# Substitutions in a nanobody designed against a Prevotellaceae DUF4252 domain-containing protein

Target sequence: MLTMLPIWGCAQAQQGLNVGALFDGKVVTKAQMRDAEVVEVKVKGRALSKYNLDFYRSYGFQATPEQKAKVDEMVERDRQNAVSSETTRKDGGTTVILTMTPDGPVNRFLCYIAKHNGKRTTLNVVYMEGRVRNIGELRRLIK

Starting nanobody (VHH): QVQLVESGGGLVQPGRSLRLSCAASGYTISFRIMAWYRQAPGKQRELVASILSPESTDYADSVKGRFTISRDNGKNTVYLQMNSLKPEDTAVYYCNVFGSDYWGQGTQVTVSS

In silico complex, binder last:
């Protein structure tokens, strides 16, 4: 039985994002997870209250060129549907921040960081939902 | 390989200060919640401090006002400034990616006269 969501009934925020396929294991298979060095985090509810977040999810791994191409395509599709986007290229890496359409009073953000690491690229995809202070806070985290 | 390496522990007298560092490699800490935990002999590991951003931090009640967590994303490093140390702060201190199984090996802090 799934935990009930606190506001506006059932939240499906991640289902509306193309990068959801990454979180759902459609880019890195279970057999590939060790070699890809997957680091996955999902936190929600009161554990996040001190951060003004309602939901935080991240997926990090060492991507092959094929895997990176798939994630890049997913991020690009989400960027085309974003309210705004910011891209920074620095020190052999790329950071993309997407501000997604809010879900009622809930702001939604997608952060994508790609940094070359020899023959693989370290990819980190972070999805956050929160109410109030997240845009300015996110921009400071890039620095 | 994802690695977290703690440093800065030692033996100090009560009332003194230490600064712990956690250097991350194979993993970027940007946009991640990072945490310090500690474990004293015979006790469960407890959260000491966590940080998402300079404005979004959390502390255990026992260390509020004495400890400060900070981060330098450019150096991929998290810090714990520990002031006014007490014998009850004696523990192994661990760096952690909050919500994950990724832990450092720990650094010993001993506060004793």
């Amino acid at each position: 039985m799934l935990t009930m969501l606190p506001i506006w009934g059932c939240a499906q925020a991640q289902q509306g994002l193309n990068v959801g396929a990454l979180f759902d294991g459609k880019v890195v298979t279970k057999a590939q997870m060790r070699d890809a060095e997957v680091v996955e985090v999902k936190v929600k509810g009161r554990a996040l209250s001190k951060y003004n977040l309602d939901f935080y999810r991240s997926y990090g791994f060492q991507a092959t060129p094929e895997q990176k191409a798939k994630v890049d395509e997913m991020v690009e599709r989400d960027r085309q549907n974003a309210v705004s986007s910011e891209t920074t290229r620095k020190d052999g890496g790329t950071t993309v921040i997407l501000t997604m359409t809010p879900d009622g009073p809930v702001n939604r953000f997608l952060c994508y960081i790609a940094k070359h690491n020899g023959k693989r690229t370290t990819l980190n995809v972070v999805y956050m939902e929160g109410r109030v202070r997240n845009i300015g806070e996110l921009r400071r985290l890039i620095k | 390989q994802v690695q977290l390496v703690e440093s800065g522990g030692g033996l100090v007298q009560p009332g003194r200060s230490l600064r712990l560092s956690c250097a991350a490699s194979g993993y970027t800490i940007s946009f991640r919640i990072m945490a310090w935990y500690r474990q004293a002999p015979g006790k469960q590991r407890e959260l000491v401090a966590s940080i998402l951003s300079p404005e979004s931090t959390d502390y255990a009640d026992s260390v509020k006002g004495r400890f400060t967590i900070s981060r330098d994303n450019g150096k991929n490093t998290v810090y714990l400034q520990m002031n006014s140390l007490k014998p009850e702060d004696t523990a192994v201190y661990y760096c952690n990616v909050f919500g994950s199984d990724y832990w450092g090996q720990g650094t010993q802090v001993t506060v004793s006269s």

The site on the DUF4252 protein comprises a face of β-strands and the neighboring helices and loops, including the segments from Ala47 to Leu53 and Glu137 to Lys143. Numbering is sequential along each chain and follows no antibody scheme. All structures and binding outcomes are computed predictions, not measurements.

Each trial makes a substitution in the working design, the best nanobody so far, and is compared with it.

## Trial 1: S30F

Ser30 in CDR1 only grazes the target's Ile113 and Leu141. Given S30F, predicted binding drops sharply. No reliable bound structure emerges, so the new contacts are unknown. The neighbors are hydrophobic, but a rigid phenyl ring may be too bulky for the gap.

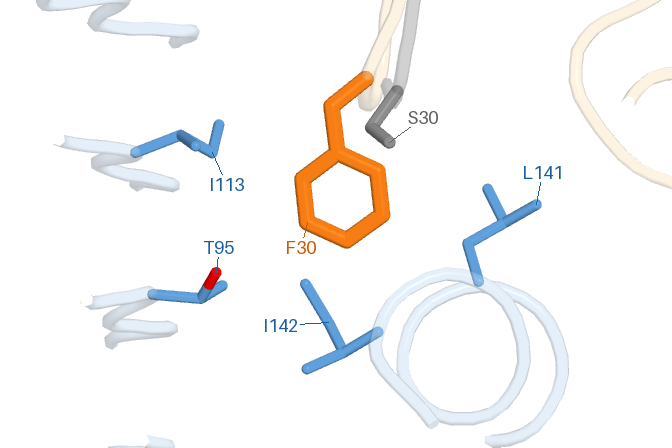
S30F (old side chain gray, new orange) beside target residues Thr95, Ile113, Leu141 and Ile142 (blue). Only one of the repeated predictions is pictured each time, with dashes for its possible hydrogen bonds; some don't hold up in repeat predictions, and the text doesn't count them.

## Trial 2: G26S

Gly26 in CDR1 hydrogen-bonds through its backbone to the target's Gln62. Predicted affinity is essentially retained with G26S, and the working design is unchanged. Serine keeps the backbone bond, and its side chain finds no partner, which probably explains the indifference.

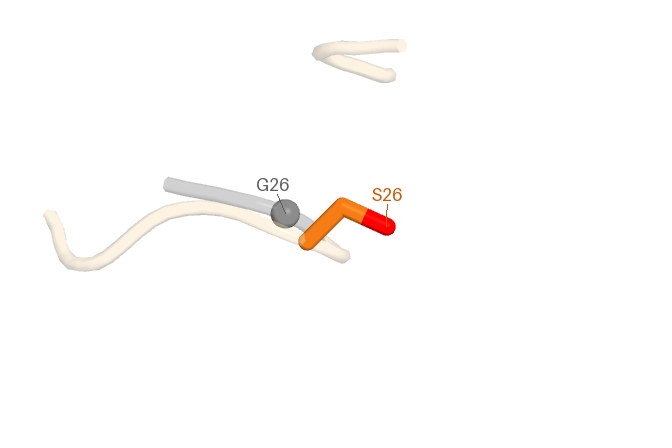
G26S, with no target residue near enough to be drawn.

## Trial 3: S53H

Ser53 in CDR2 rests against the target's Leu141. The S53H substitution leaves predicted affinity about level and is not adopted. Histidine lies against the same leucine, apparently offering nothing that serine does not.

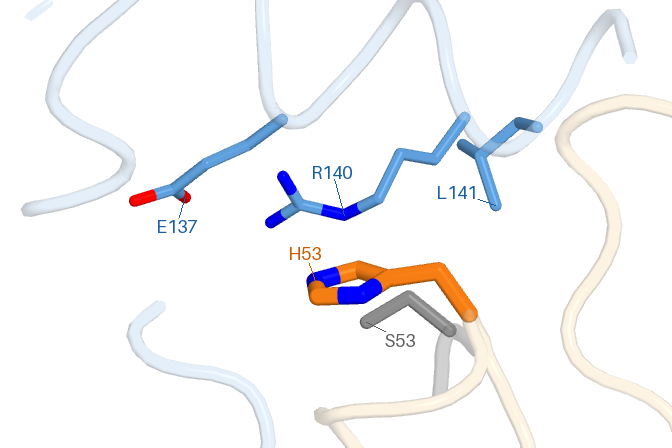
S53H near target residues Glu137, Arg140 and Leu141.

## Trial 4: F31V

Phe31 in CDR1 sits in a pocket formed by the target's Thr95, Ile97, Cys111, Ile113, Val126, Leu138, Leu141 and Ile142, with a backbone hydrogen bond to Tyr56. F31V lowers predicted affinity. Valine keeps that bond but reaches only Cys111, Val126 and Leu141, probably leaving much of the hydrophobic pocket unfilled.

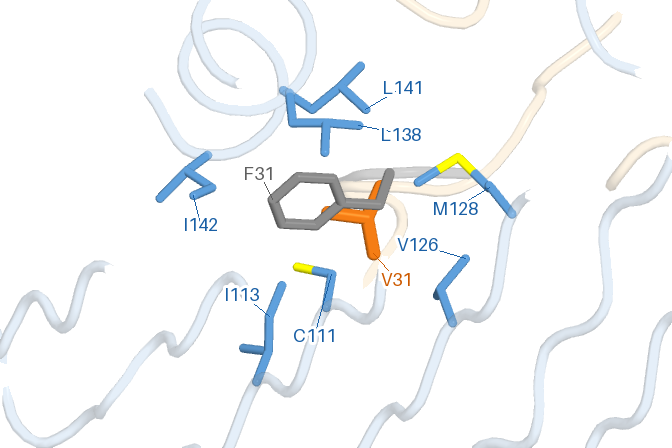
F31V among target residues including Cys111, Ile113, Val126, Leu138 and Leu141.

## Trial 5: Y102M

Tyr102 in CDR3 lies against the target's Val39 and hydrogen-bonds to the backbone of Val38. The model suggests that Y102M enhances recognition of the target, and it enters the working design.

Methionine keeps the Val39 contact without the hydrogen bond. The nanobody's Val2 replaces Gln1 as the backbone partner of target Glu37 and also nestles against it. A flexible nonpolar side chain may let this edge of the interface settle more closely. In this design, the nanobody's Ser53 also leaves target Leu141 and hydrogen-bonds to Glu137.

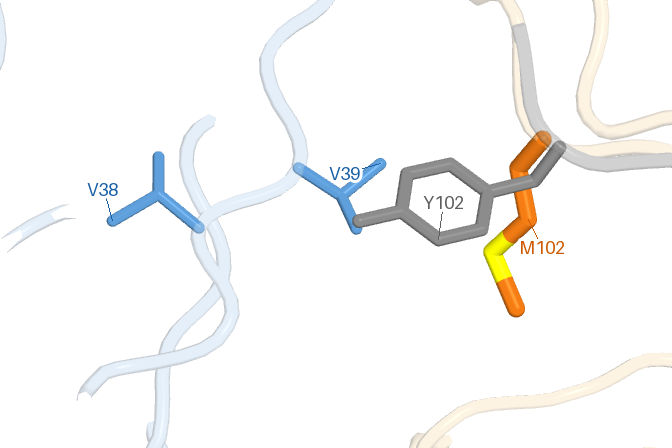
Y102M beside target residues Val38 and Val39.

## Trial 6: I33F

Ile33 in CDR1 contacts the target's Tyr51 and Tyr56. Predicted binding falls steeply with I33F. The model cannot place the nanobody with confidence. Although aromatic rings can pair favorably, the space beside these tyrosines may fit only a more compact side chain.

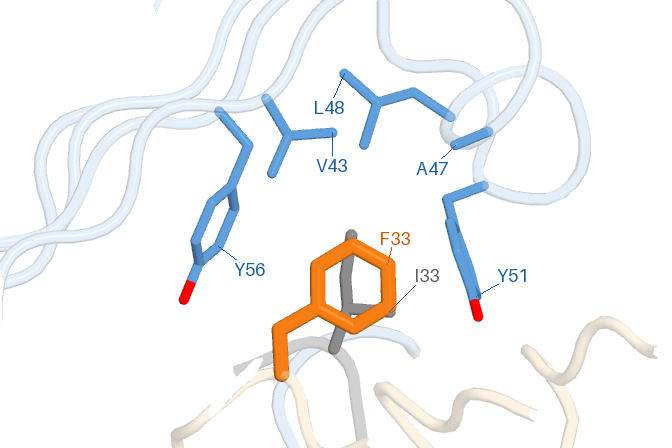
I33F near target residues Val43, Ala47, Leu48, Tyr51 and Tyr56.

## Trial 7: S53V

Ser53 now lies against the target's Glu137 and hydrogen-bonds to it. With S53V, predicted affinity is greatly diminished. Valine contacts target Leu141 instead, and the nanobody's Ser56 also loses its hydrogen bond to Glu137. Since histidine is tolerated in the starting design, polarity may matter more than size here: a branched hydrocarbon offers the carboxylate no partner.

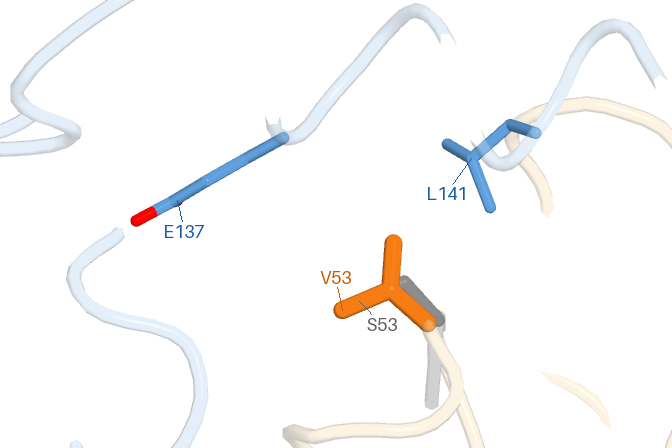
S53V beside target residues Glu137 and Leu141.

## Trial 8: S30R

Ser30 still makes only glancing contact with the target's Ile113 and Leu141. S30R compromises predicted affinity. Arginine leans on Ile113 but forms no salt bridge, while the nanobody's Ser53 and Ser56 lose their bonds to target Glu137. As with phenylalanine, a large side chain may crowd this spot, and a charge is poorly suited to its nonpolar surroundings.

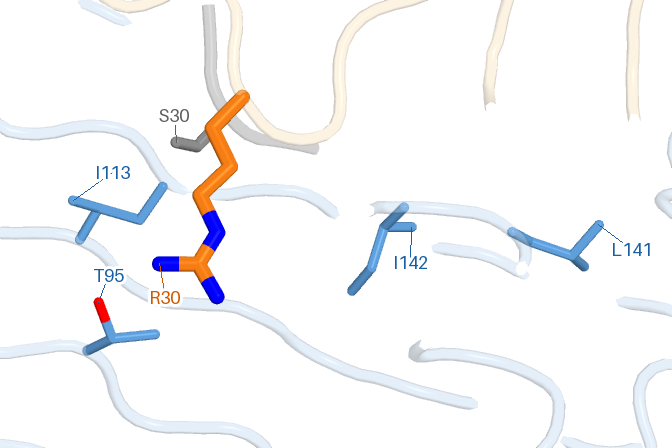
S30R near target residues Thr95, Ile113, Leu141 and Ile142.

## Trial 9: I33W

Ile33, which touches the target's Tyr51 and Tyr56, is replaced by tryptophan. I33W lowers predicted affinity drastically. Again, no dependable complex is obtained. Both aromatic replacements thus point to a tight space that a ring probably overfills.

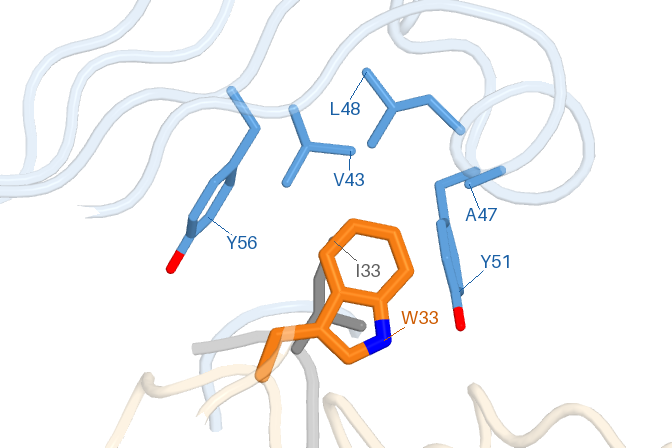
I33W near target residues Val43, Ala47, Leu48, Tyr51 and Tyr56.

## Trial 10: Y27K

Tyr27 in CDR1 covers the target's Val39. The model suggests that Y27K severely hinders recognition. With no trustworthy binding geometry, the cause is uncertain. Lysine lacks a broad face to lay over the valine, and the ring may also help shape CDR1.

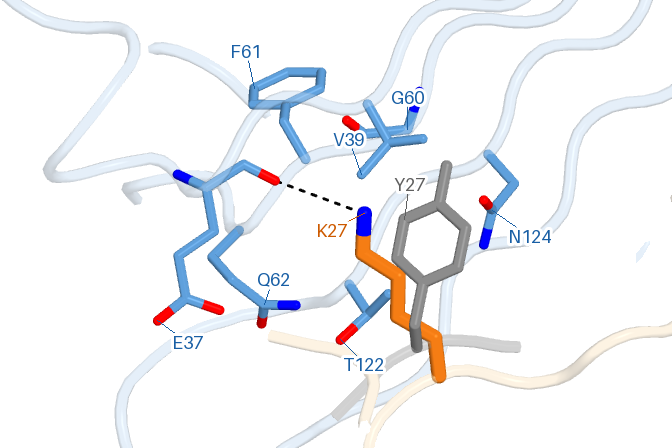
Y27K near target residues including Glu37, Val39, Gln62 and Asn124.

## Trial 11: S56V

Ser56 in CDR2 touches the target's Tyr51 and hydrogen-bonds to Glu137. Given S56V, predicted binding drops. Valine preserves the tyrosine contact but cannot bond to Glu137, and the nanobody's Ser53 loses its bond to that glutamate too. The nanobody's Arg32 also gives up a hydrogen bond to target Ser58. As at position 53, removing a hydroxyl appears to unsettle the polar network.

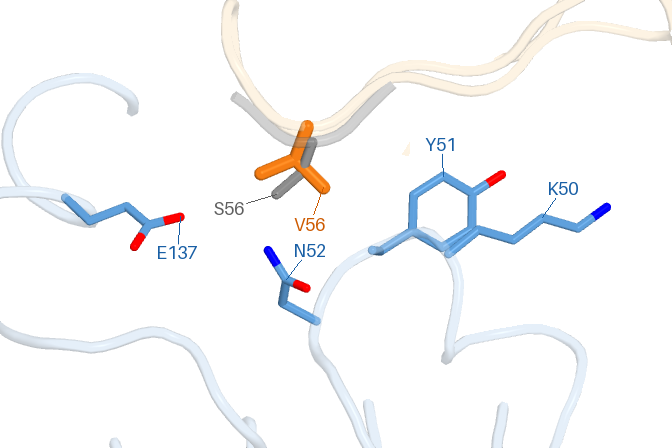
S56V beside target residues Lys50, Tyr51, Asn52 and Glu137.

## Trial 12: F31Y

Phe31 fills the target's hydrophobic pocket, from Thr95 and Ile97 across to Leu138 and Leu141. Predicted affinity is much diminished with F31Y. Tyrosine retains the backbone bond to target Tyr56, but its side chain contacts only Ile113 and Ile142. The added hydroxyl probably cannot be buried without a partner, displacing the ring. Together with the valine result, this suggests a pocket selective for both size and nonpolar character.

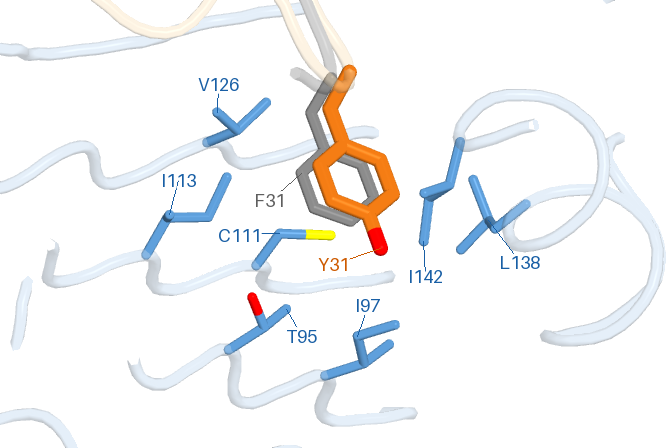
F31Y among target residues including Thr95, Ile97, Ile113, Val126 and Ile142.

## Trial 13: L52F

Leu52 in CDR2 bridges the target's Tyr51 and Leu141. The L52F substitution boosts predicted affinity and is carried forward alongside Y102M. Phenylalanine keeps both contacts and extends to target Leu53 and Met128. The ring likely fills hydrophobic space that leucine leaves open.

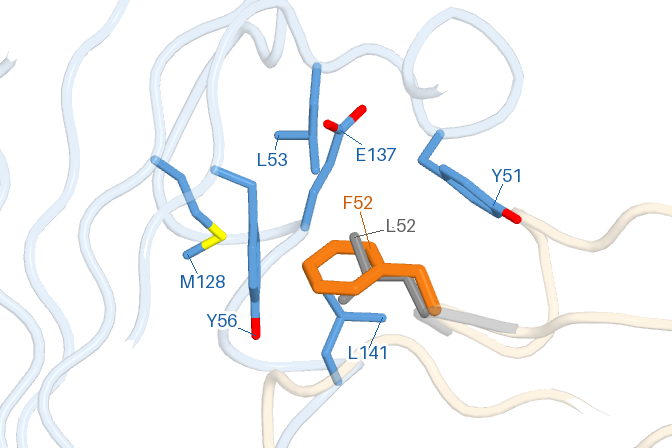
L52F among target residues including Tyr51, Leu53, Met128 and Leu141.

## Trial 14: R32Q

Arg32 in CDR1 lies along the target's Asn124 and hydrogen-bonds to it. R32Q raises predicted affinity and joins Y102M+L52F in the working design. Glutamine hydrogen-bonds to target Tyr56 and Ser58, while the backbone of the nanobody's Thr28 now bonds to Asn124. A shorter, neutral amide, able both to donate and to accept hydrogen bonds, plausibly fits this uncharged patch better.

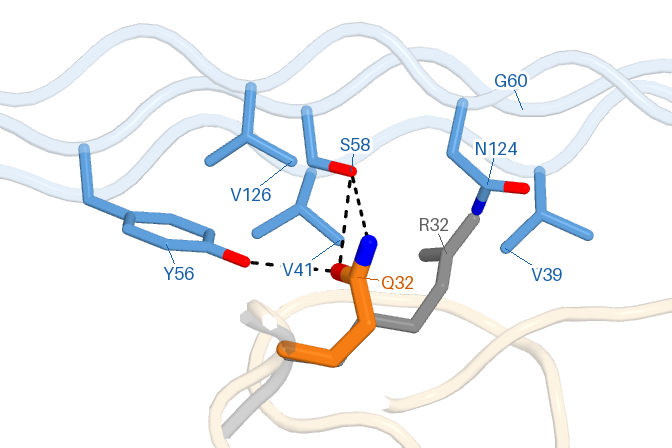
R32Q near target residues including Tyr56, Ser58 and Asn124.

## Trial 15: S30V

Ser30 remains at the margin of the target's Ile113 and Leu141. The model suggests that S30V has little effect on recognition, so serine stays. Valine makes fuller contact with both residues and reaches Ile142, and the nanobody's Gln32 gains a bond to target Asn124. However, the backbone bond between framework Gly74 and target Lys143 is lost. These changes may cancel, with valine small enough to fit where phenylalanine and arginine apparently do not.

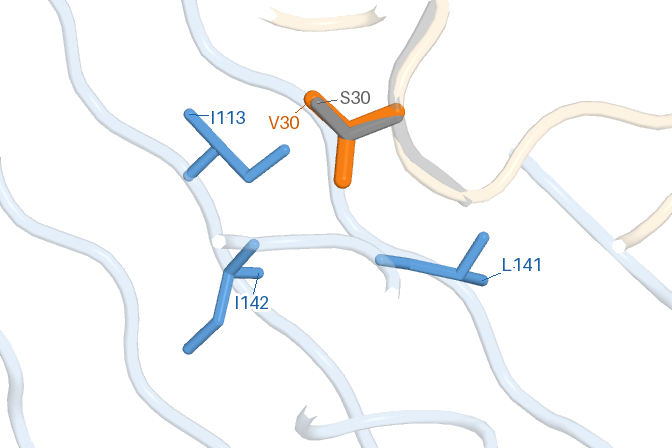
S30V beside target residues Ile113, Leu141 and Ile142.

## Final design

The best design carries R32Q+L52F+Y102M. Its predicted binding is far better than that of the starting nanobody, and its interface is modelled with confidence.

Final sequence: QVQLVESGGGLVQPGRSLRLSCAASGYTISFQIMAWYRQAPGKQRELVASIFSPESTDYADSVKGRFTISRDNGKNTVYLQMNSLKPEDTAVYYCNVFGSDMWGQGTQVTVSS

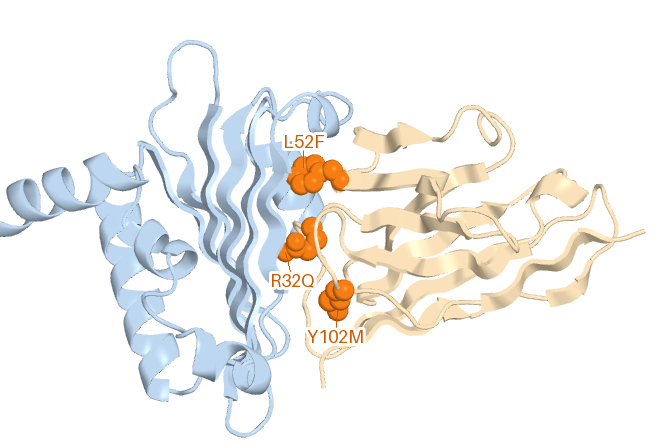
The final complex, with the target pale blue, the nanobody pale orange and the substituted side chains as orange spheres.

## What the predictions favor against this target

The predictions favor a hydrophobic center built on the nanobody's Phe31, in the pocket between the target's strands and C-terminal helix, and Phe52, spanning target Tyr51, Met128 and Leu141. Around it, they favor compact Ile33 against target Tyr51 and Tyr56, and aromatic Tyr27 and flexible Met102 against target Val39.

The favored polar partners are neutral: glutamine at nanobody position 32 for target Tyr56 and Ser58, and serines at 53 and 56 near target Glu137. Salt bridges from the nanobody's Glu55 and Asp58 to target Arg140 and Lys50 persist in the final model, though no trial tests them.

In the nanobody, the predictions argue against large side chains at 30, aromatic rings at 33, lysine at 27, valine at 53 or 56, and either shrinking Phe31 or adding a hydroxyl to it. Extra hydrophobic bulk appears useful only where the target has room for it and no polar partner is lost.